# Fitting a nanobody to the helices of D-dopachrome decarboxylase

A helical lysine was the most distinctive residue of this site on D-dopachrome decarboxylase from sea stars (Asteroidea). It offered the starting nanobody both a charged tip for pairing and a hydrocarbon stem for packing. All structures and binding effects here were computed, and none was tested experimentally.

Target sequence: MPFCELNTSVPKAKVDESFVKEFSQLVANIVDGPEKGVTIQVNPDQIIIRAGSMEPSAIAEIHGYNPDYFTDVMREKWVVSLTSFLSEKLGITDHGRIIVSFHHKAPTHVGIFGKLVSQMKPK

Starting nanobody: EVQLVESGGGLVQPGGSLTLSCAASGFTSSIIINAWYRQAPGKKRELVAYIDYVGRTGYMKSVKGRFTISRDNAKNSVYLQMNSLRAEDTAVYYCAADDLKTFYKYWGQGTLVTVSS

Predicted complex (target, then binder):
């Protein structure tokens, strides 16, 4: 179940409901999984300086426990897909200002439904 | 109506080679990531290789150096060249396309590759 946090200096007007819904569907497609397992959090209007510049930037942090989503080839696919999406939708043409980072967590370190993932049946 | 049709699967001996083809039709977007997935009996479907809309490629670790994904835009076809095949490469291979403009994902029907010693 991936959780994606997007922090961007781009104004809130550019990250409306349509953007968030498209982001959620893109993530489901990247991982070849159900959208019901996707969580998207977007933080617009953030103060971000990169390489000494305040030009628009985006930082996407990808969290999850499913190892199939975080293989080397999967991480490459995430980066290509997200960079294209964020560049087009947020108007950030310098891809060096779009950062994607991965936070693969053990099932003992994620909780949902009031339980650790490690305590849930593996079926 | 988008269609992906795989071909080229079959029976091959270890160390042999096969070329899988995926004929694509009905796409109106130029921002497509093509991929090959495989699913062995009793296992989850896994990403084998991708090629993005500008031709950048990536491979799962176990096939790197043995498999090559390519695309011929004039023929609307995607290929997977599989060399030095091993028994563990036995699976149904699926062609997929991620449309980054519409956010739809499309799948082919699959083609069986059997590597038998």
């Amino acid at each position: 179940m991936p959780f994606c946090e997007l922090n961007t200096s781009v104004p809130k007007a550019k990250v409306d409901e349509s953007f968030v819904k498209e982001f959620s569907q893109l993530v489901a497609n990247i991982v070849d999984g159900p959208e019901k397992g996707v969580t998207i959090q977007v933080n617009p209007d953030q103060i971000i300086i990169r390489a000494g510049s305040m030009e628009p930037s985006a930082i996407a942090e990808i969290h999850g426990y499913n190892p199939d989503y975080f293989t080397d080839v999967m991480r490459e696919k995430w980066v290509v897909s997200l960079t294209s999406f964020l560049s087009e939708k947020l108007g950030i043409t310098d891809h060096g200002r779009i950062i994607v980072s991965f936070h693969h967590k053990a099932p003992t370190h994620v909780g949902i439904f009031g339980k650790l993932v490690s305590q849930m049946k593996p079926k | 109506e988008v269609q992906l049709v795989e071909s080229g699967g079959g029976l091959v001996q270890p160390g042999g080679s096969l070329t899988l083809s995926c004929a694509a039709s009905g796409f109106t977007s130029s921002i497509i990531i093509n991929a090959w997935y495989r699913q062995a009996p009793g296992k989850k479907r896994e990403l084998v290789a991708y090629i993005d809309y500008v031709g950048r490629t990536g491979y799962m670790k176990s096939v790197k150096g043995r498999f090559t994904i390519s695309r011929d835009n004039a023929k609307n076809s995607v290929y997977l060249q599989m060399n030095s095949l091993r028994a563990e490469d036995t699976a149904v291979y699926y062609c997929a396309a991620d449309d980054l403009k519409t956010f739809y994902k499309y799948w082919g029907q699959g083609t069986l590759v059997t590597v038998s010693s």

Each round made replacements in the parent sequence, meaning the best design so far. Replaced residues always belonged to the nanobody, whose numbering was sequential rather than by an antibody scheme.

## Round 1: Y104T/K105Q

In CDR3, Tyr104 grazed target Asn29. The binder's Lys105 lay against that asparagine and hydrogen-bonded to its backbone, near the like charge of target Lys77. Binding-wise, the Y104T/K105Q variant was predicted to be severely impaired. It could not be placed reliably, but any relief of charge repulsion was apparently outweighed.

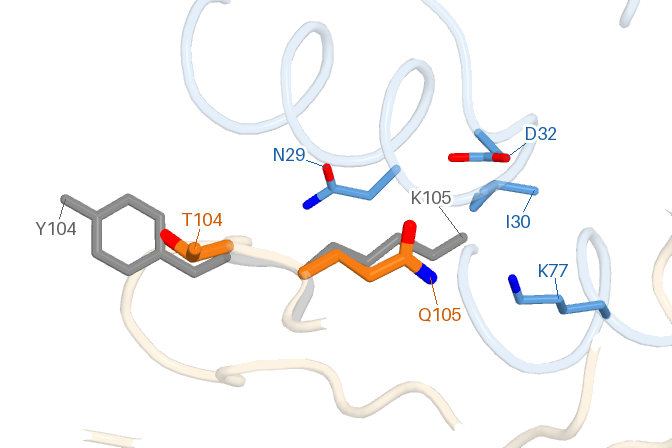
Y104T/K105Q overlaid on the parent's pose, with old side chains gray, new ones orange, and target Asn29, Ile30, Asp32 and Lys77 blue. Only one of the repeated predictions is pictured each time, with dashes for its possible hydrogen bonds; the description keeps to bonds found in a majority of the models.

## Round 2: D98E/Y104T

Asp98 in CDR3 formed a salt bridge with target Lys77, while Tyr104 only brushed target Asn29. One would expect the D98E/Y104T variant to bind much more weakly than the parent sequence. Its contacts were uncertain. Glutamate preserved the charge, so suspicion fell on Y104T, shared with the previous round but not tested alone.

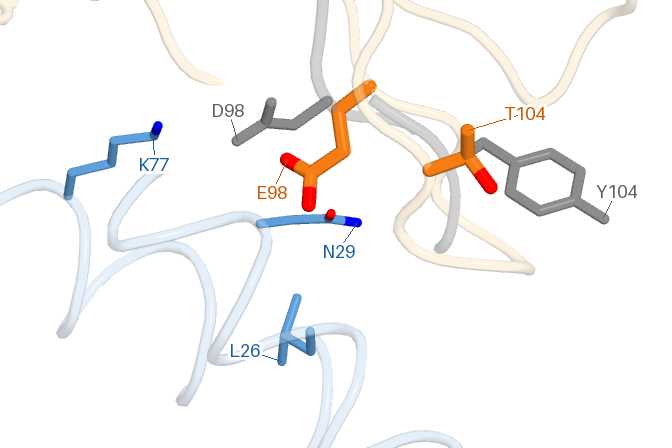
D98E/Y104T overlaid on the parent's pose, beside target Leu26, Asn29 and Lys77.

## Round 3: D98N/F103Y

Asp98 paired with target Lys77. Phe103, also in CDR3, nestled among target Glu22, Gln25, Leu26, Phe85 and Lys89, its backbone hydrogen-bonding to Asn29. With D98N/F103Y, the modeled complex seemed far more loosely bound. No dependable arrangement emerged; losing the charge or burying a new hydroxyl could have been responsible.

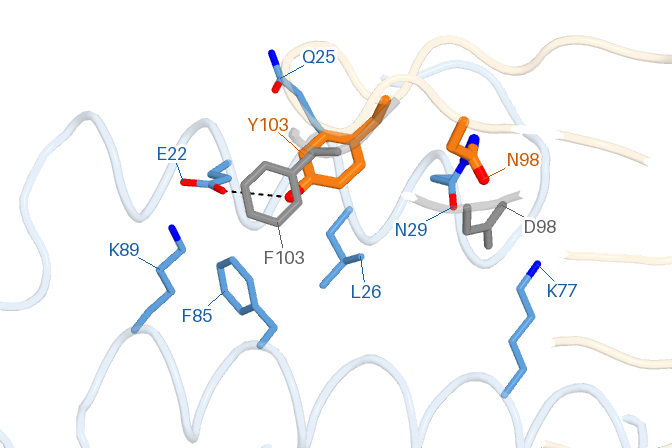
D98N/F103Y with target Glu22, Gln25, Leu26, Lys77 and Phe85.

## Round 4: I31Y/Y50R

Ile31 in CDR1 skimmed target Ser84 and Glu88. Tyr50 in CDR2 covered target Val73, Glu76, Lys77 and Val80, hydrogen-bonding to Glu76. Due to I31Y/Y50R, the predicted interaction was badly undermined. The geometry remained unresolved, although trading an aromatic ring for a positive charge near target Lys77 was a plausible liability.

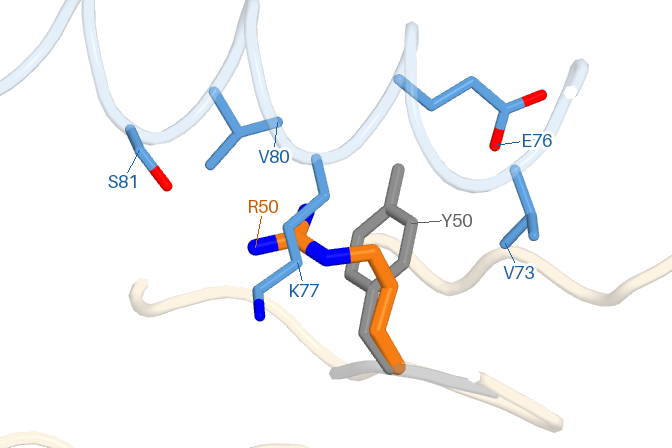
Y50R overlaid on the parent's pose, beside target Val73, Glu76, Lys77 and Val80.

## Round 5: I33T/G58I

Ile33 in CDR1 rested on target Ser81, and Gly58 in CDR2 just reached target Val73 and Glu76. By the model's reckoning, the I33T/G58I variant was a much weaker binder than the parent sequence. Its position was unsettled. Threonine may have sacrificed useful nonpolar surface, or isoleucine may have crowded the space around the former glycine.

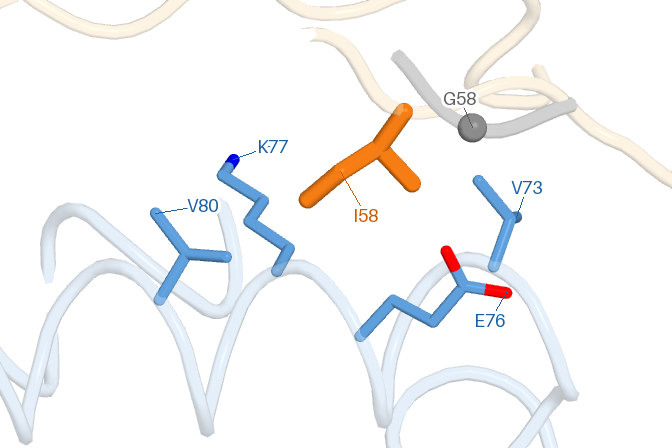
G58I with target Val73, Glu76, Lys77 and Val80.

## Round 6: I33T/F103Y

Ile33 contacted target Ser81, while Phe103 occupied the patch around target Leu26 and Phe85. For the I33T/F103Y variant, binding probably deteriorated sharply, according to the prediction. No contacts could be trusted. Both replacements put hydroxyls at nonpolar positions, where shedding water may have been costly.

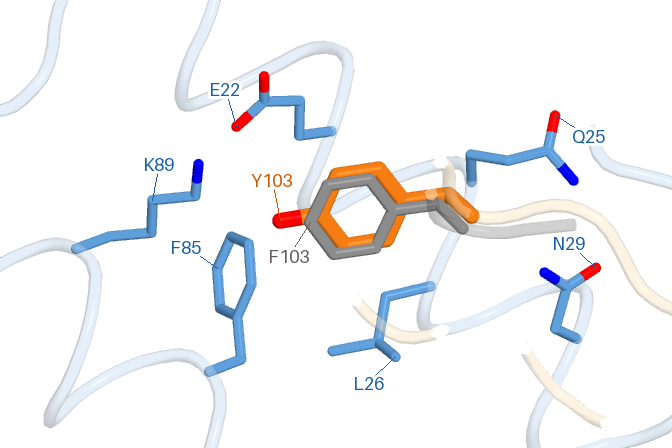
F103Y among target Glu22, Gln25, Leu26, Phe85 and Lys89.

## Round 7: D52E/T57N

In CDR2, Asp52 leaned on target Val80, and Thr57 made marginal contact with target Glu76. In predicted binding, the D52E/T57N variant was greatly impaired. Without a credible placement, the contacts could not explain why such mild chemical changes cost so much.

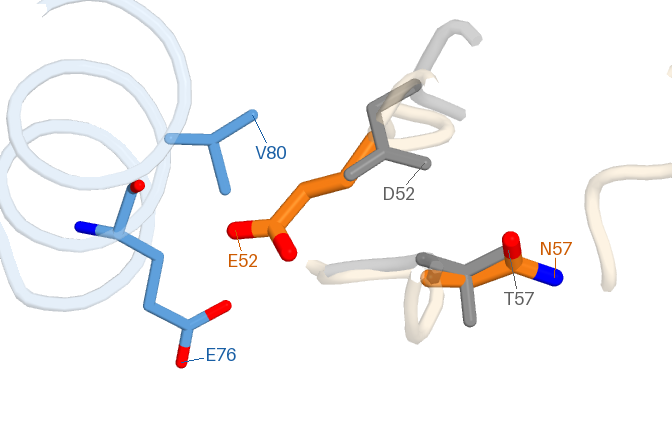
D52E/T57N overlaid on the parent's pose, beside target Glu76 and Val80.

## Round 8: D52F/Y53L

Asp52 met target Val80, and its neighbor Tyr53 lay against target Ser84, making a hydrogen bond. One would expect the D52F/Y53L variant to bind far less tightly than the parent sequence. Its orientation was doubtful. Phenylalanine was chemically suited to a valine neighbor but may have been too bulky, an effect inseparable here from removing the tyrosine.

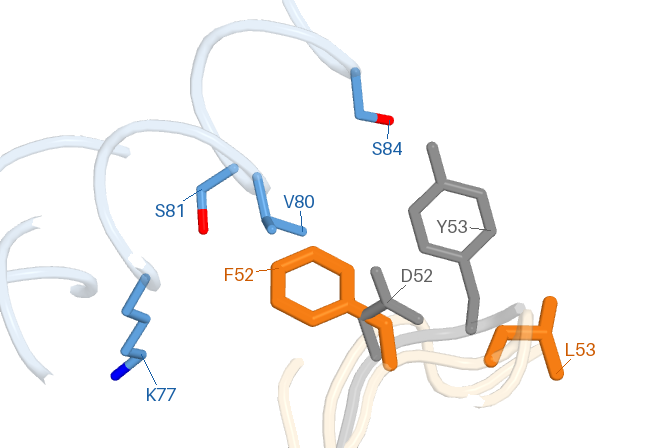
D52F/Y53L overlaid on the parent's pose, beside target Lys77, Val80, Ser81 and Ser84.

## Round 9: F103L/K105Q

Phe103 covered the target's Leu26 and Phe85 patch, and both it and Lys105 hydrogen-bonded with target Asn29. With F103L/K105Q, the computed complex seemed much more loosely bound. It yielded no reliable geometry. Leucine kept position 103 hydrophobic, and K105Q had now appeared in two losses, suggesting that the lysine was useful.

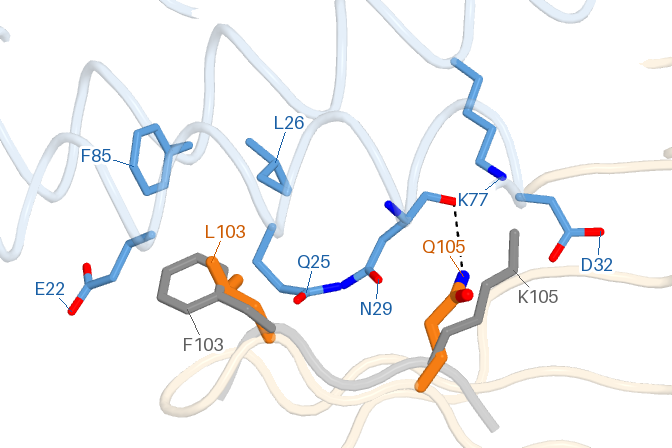
F103L/K105Q with target Leu26, Asn29, Asp32, Lys77 and Phe85.

## Round 10: I31N/D98L

Ile31 sat at the fringe of target Ser84 and Glu88, whereas Asp98 engaged target Lys77 directly. Due to I31N/D98L, the modeled interaction was undermined, plainly though less severely than in earlier rounds. The new contacts were indeterminate, but leucine could not form a salt bridge, which probably contributed.

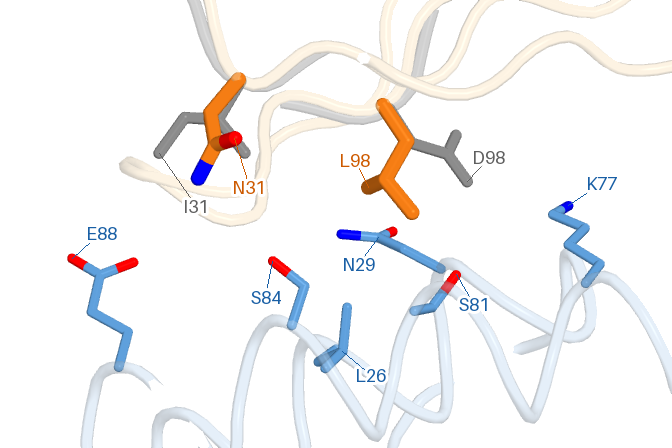
I31N/D98L with target Asn29, Lys77, Ser81, Ser84 and Glu88.

## Round 11: Y53K/F103I

Tyr53 hydrogen-bonded to target Ser84, and Phe103 spanned target Glu22, Gln25, Leu26, Phe85 and Lys89. By the model's reckoning, the Y53K/F103I variant was a far stronger binder than the parent sequence, and both replacements were carried forward.

Lys53 found no consistent partner. Ile103 gave up target Lys89 but retained the other packing contacts and the backbone hydrogen bond to target Asn29. A compact, beta-branched side chain may have fitted the patch better or steadied CDR3. Neither residue gained a contact, however, and their contributions could not be separated.

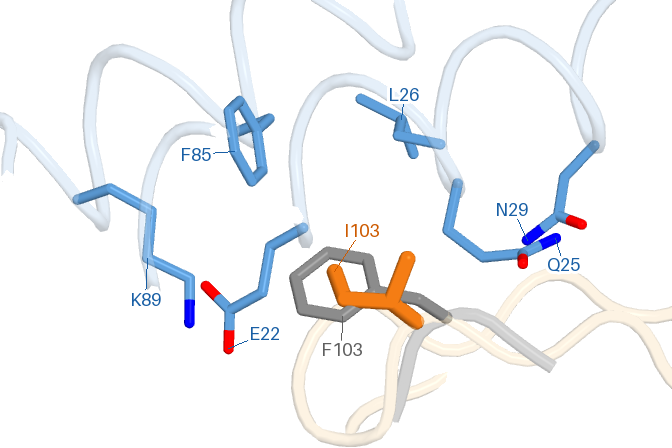
F103I among target Glu22, Gln25, Leu26, Asn29, Phe85 and Lys89.

## Round 12: I32T/I33E

In the new parent sequence, Ile32 brushed target Ser81 and Ser84, while Ile33 pressed against target Lys77, Val80 and Ser81. For the I32T/I33E variant, binding was predicted to deteriorate greatly. No trustworthy complex resulted. Glutamate might have paired with the lysine, but burying a charge in place of nonpolar packing perhaps cost more.

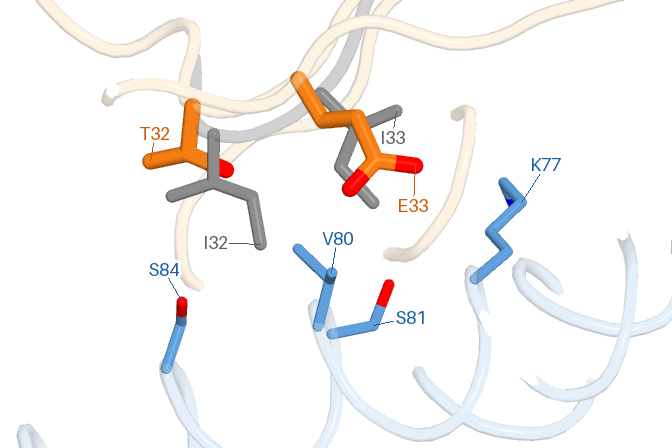
I32T/I33E overlaid on the parent's pose, beside target Lys77, Val80, Ser81 and Ser84.

## Round 13: D52A/D98E

These two aspartates had different surroundings: Asp52 abutted the target's nonpolar Val80, whereas Asp98 paired with target Lys77. Binding-wise, the D52A/D98E variant was predicted to be improved, and it became the parent sequence.

Ala52 only grazed target Val80. Glu98 kept the salt bridge and added a hydrogen bond to target Ser81. Its extra methylene probably let it reach both partners, one helical turn apart, while alanine may have avoided the cost of holding a carboxylate against valine. Either replacement, or both, could have supplied the gain.

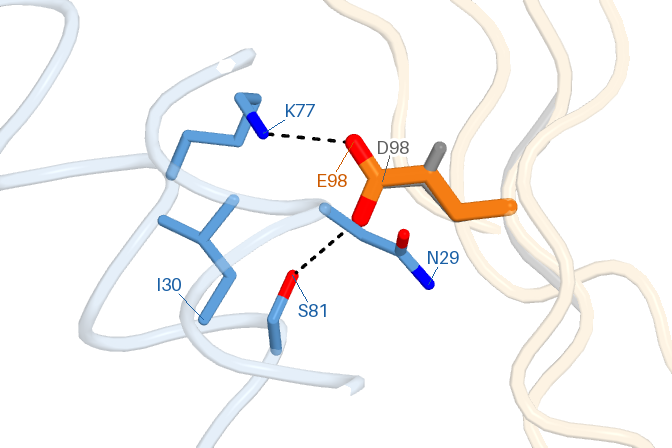
D98E with target Asn29, Ile30, Lys77 and Ser81.

## Round 14: I32V/Y50N

Ile32 lightly contacted target Ser81 and Ser84. Tyr50 lay across target Val73, Glu76 and Lys77, still hydrogen-bonding to Glu76. One would expect the I32V/Y50N variant to bind much more weakly than the parent sequence. Its placement was ambiguous. Asparagine, the more drastic replacement, was probably too short and polar to reproduce the ring's packing.

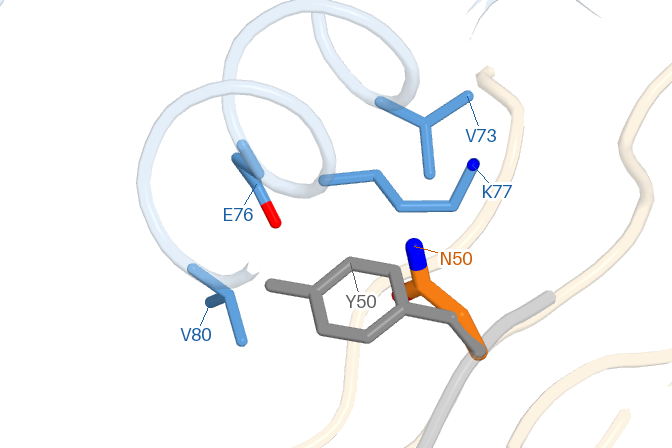
Y50N overlaid on the parent's pose, beside target Val73, Glu76, Lys77 and Val80.

## Round 15: K101R/I103F

Lys101 in CDR3 scarcely reached target Lys89, while Ile103 sat against target Glu22, Gln25, Leu26 and Phe85. With K101R/I103F, the predicted complex seemed far more loosely bound. Arg101 made no lasting contact. Phe103 kept the backbone hydrogen bond to target Asn29 but lost target Leu26. This supported a better fit for isoleucine, although an effect of arginine could not be excluded.

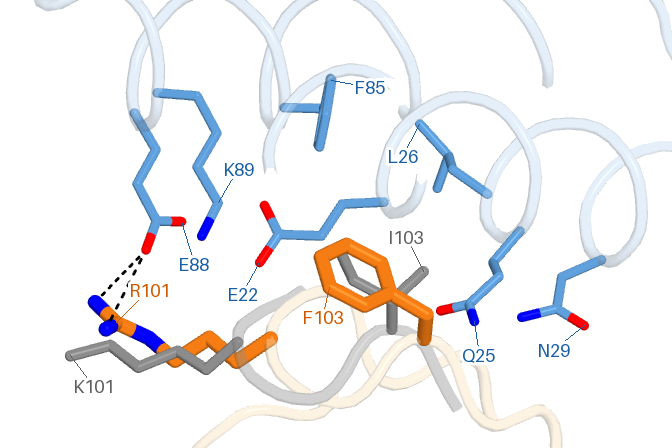
K101R/I103F with target Glu22, Gln25, Leu26, Phe85 and Lys89.

## Round 16: L100Y/I103F

Leu100 in CDR3 rested on target Ser84, Phe85 and Glu88, and Ile103 also contacted target Phe85 from the neighboring patch. Due to L100Y/I103F, the computed interaction was heavily undermined.

Tyr100 retained only target Glu88, and Phe103 lost target Leu26 and Phe85. Elsewhere, binder Ala52 settled against target Val80, while binder Tyr50 left target Lys77. The larger rings apparently could not seat themselves on the hydrophobic surface that the aliphatic residues had shared.

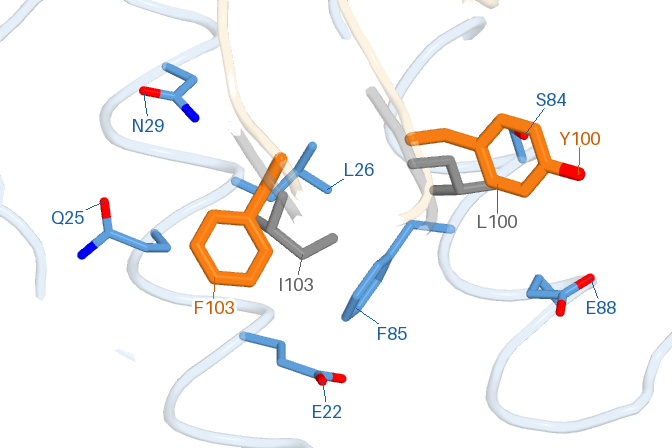
L100Y/I103F with target Glu22, Gln25, Leu26, Ser84, Phe85 and Glu88.

## Round 17: Y50W/I103P

Tyr50 hydrogen-bonded to target Glu76, and Ile103 combined hydrophobic packing with a backbone hydrogen bond to target Asn29. By the model's reckoning, the Y50W/I103P variant was a far weaker binder than the parent sequence.

Trp50 stayed engaged, covering target Glu76, Lys77 and Val80 and hydrogen-bonding to the backbone of Val73. Pro103 merely skimmed target Asn29, and the salt bridge from binder Arg45 to target Asp32 disappeared. Proline, with its short reach and missing amide hydrogen, seemed the likelier cause.

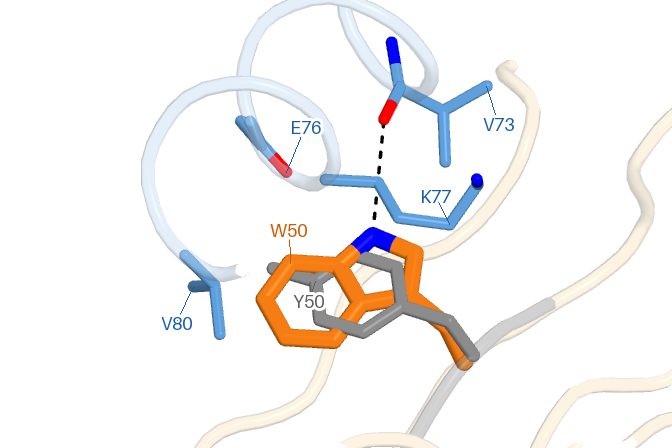
Y50W with target Val73, Glu76, Lys77 and Val80.

## Round 18: G58N/L100F

Gly58 hardly contacted target Val73 and Glu76, while Leu100 fitted against target Ser84, Phe85 and Glu88. For the G58N/L100F variant, the model indicated that binding probably deteriorated steeply.

Asn58 lay against both of glycine's neighbors and hydrogen-bonded to target Glu76. Binder Ile32 and Arg56 gained packing with target Ser84 and Glu76, respectively, and binder Tyr37 hydrogen-bonded to target Lys77. Yet Phe100 kept only target Glu88, and binder Glu98 lost its bond to target Ser81. The additions apparently could not offset these losses, which echoed the poor seating of Tyr100.

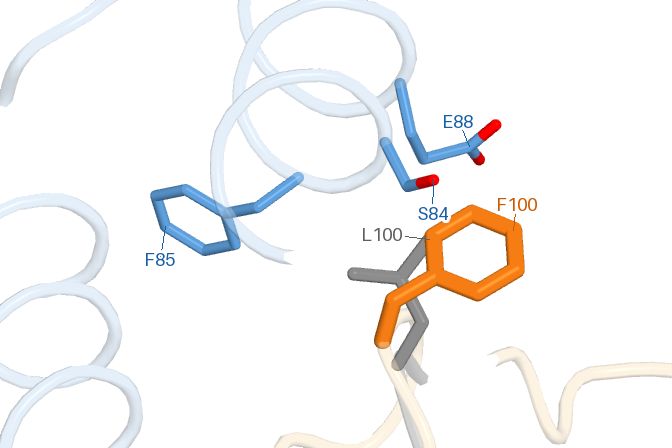
L100F with target Ser84, Phe85 and Glu88.

## Round 19: I33S/I103T

Ile33 covered target Lys77, Val80 and Ser81, and Ile103 occupied the target's Leu26 and Phe85 patch. In terms of predicted binding, the I33S/I103T variant was severely impaired. Its contacts could not be established. Both new side chains were smaller and more polar, so lost hydrophobic packing was a reasonable explanation.

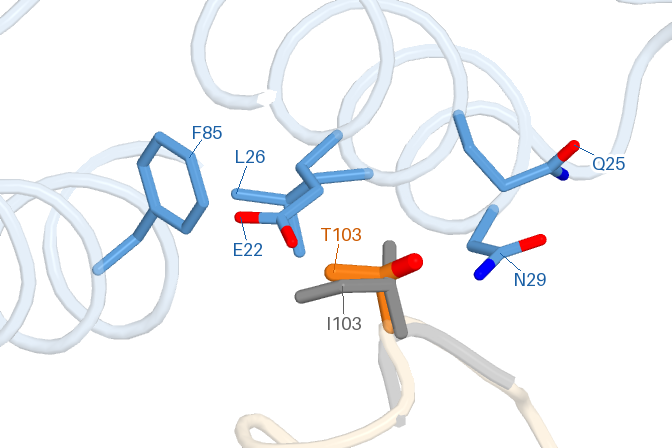
I103T among target Glu22, Gln25, Leu26, Asn29 and Phe85.

## What the target wanted from a binder

The best design came from round 13. It carried D52A/Y53K/D98E/F103I and was predicted to bind far better than the starting nanobody, through a confidently modeled interface.

Final sequence: EVQLVESGGGLVQPGGSLTLSCAASGFTSSIIINAWYRQAPGKKRELVAYIAKVGRTGYMKSVKGRFTISRDNAKNSVYLQMNSLRAEDTAVYYCAAEDLKTIYKYWGQGTLVTVSS

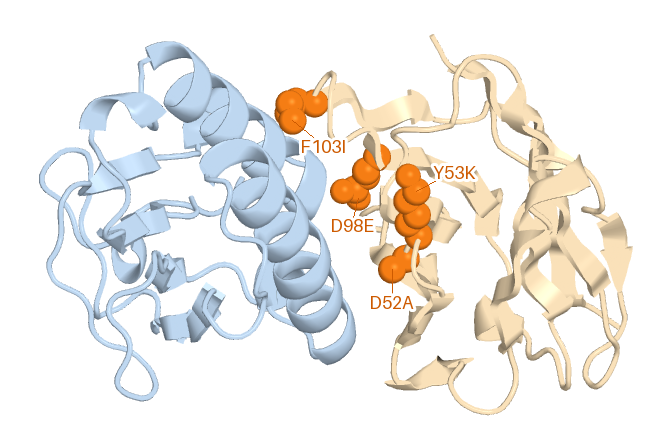
The final complex, with the target pale blue, the binder pale orange and the side chains of D52A/Y53K/D98E/F103I as orange spheres.

Because replacements always came in pairs, preferences at single positions remained inferences. The predictions favored branched aliphatic side chains in CDR3: Leu100 and Ile103 shared target Phe85, with Ile103 also reaching target Leu26 and making a backbone hydrogen bond to Asn29. Around target Lys77, they favored an acid at binder position 98, where glutamate also reached target Ser81, together with packing from binder Ile33, Leu47 and the aromatic Tyr50. A small Ala52 and a solvent-compatible Lys53 accompanied the gains despite little or no contact.

Binder Lys105 held target Asn29, and the framework completed the interface. Binder Lys44 and Arg45 paired with target Asp68 and Asp32, respectively, and binder Trp107 lay against the latter, although these framework positions were never varied.

The predictions disfavored variants with aromatic rings at binder positions 100 or 103, proline or threonine at 103, polar residues at 33, neutral residues at 98, or replacements of Tyr50, Tyr104 or Lys105. Overall, they favored a close aliphatic fit and a well-placed negative charge over extra bulk or additional peripheral contacts.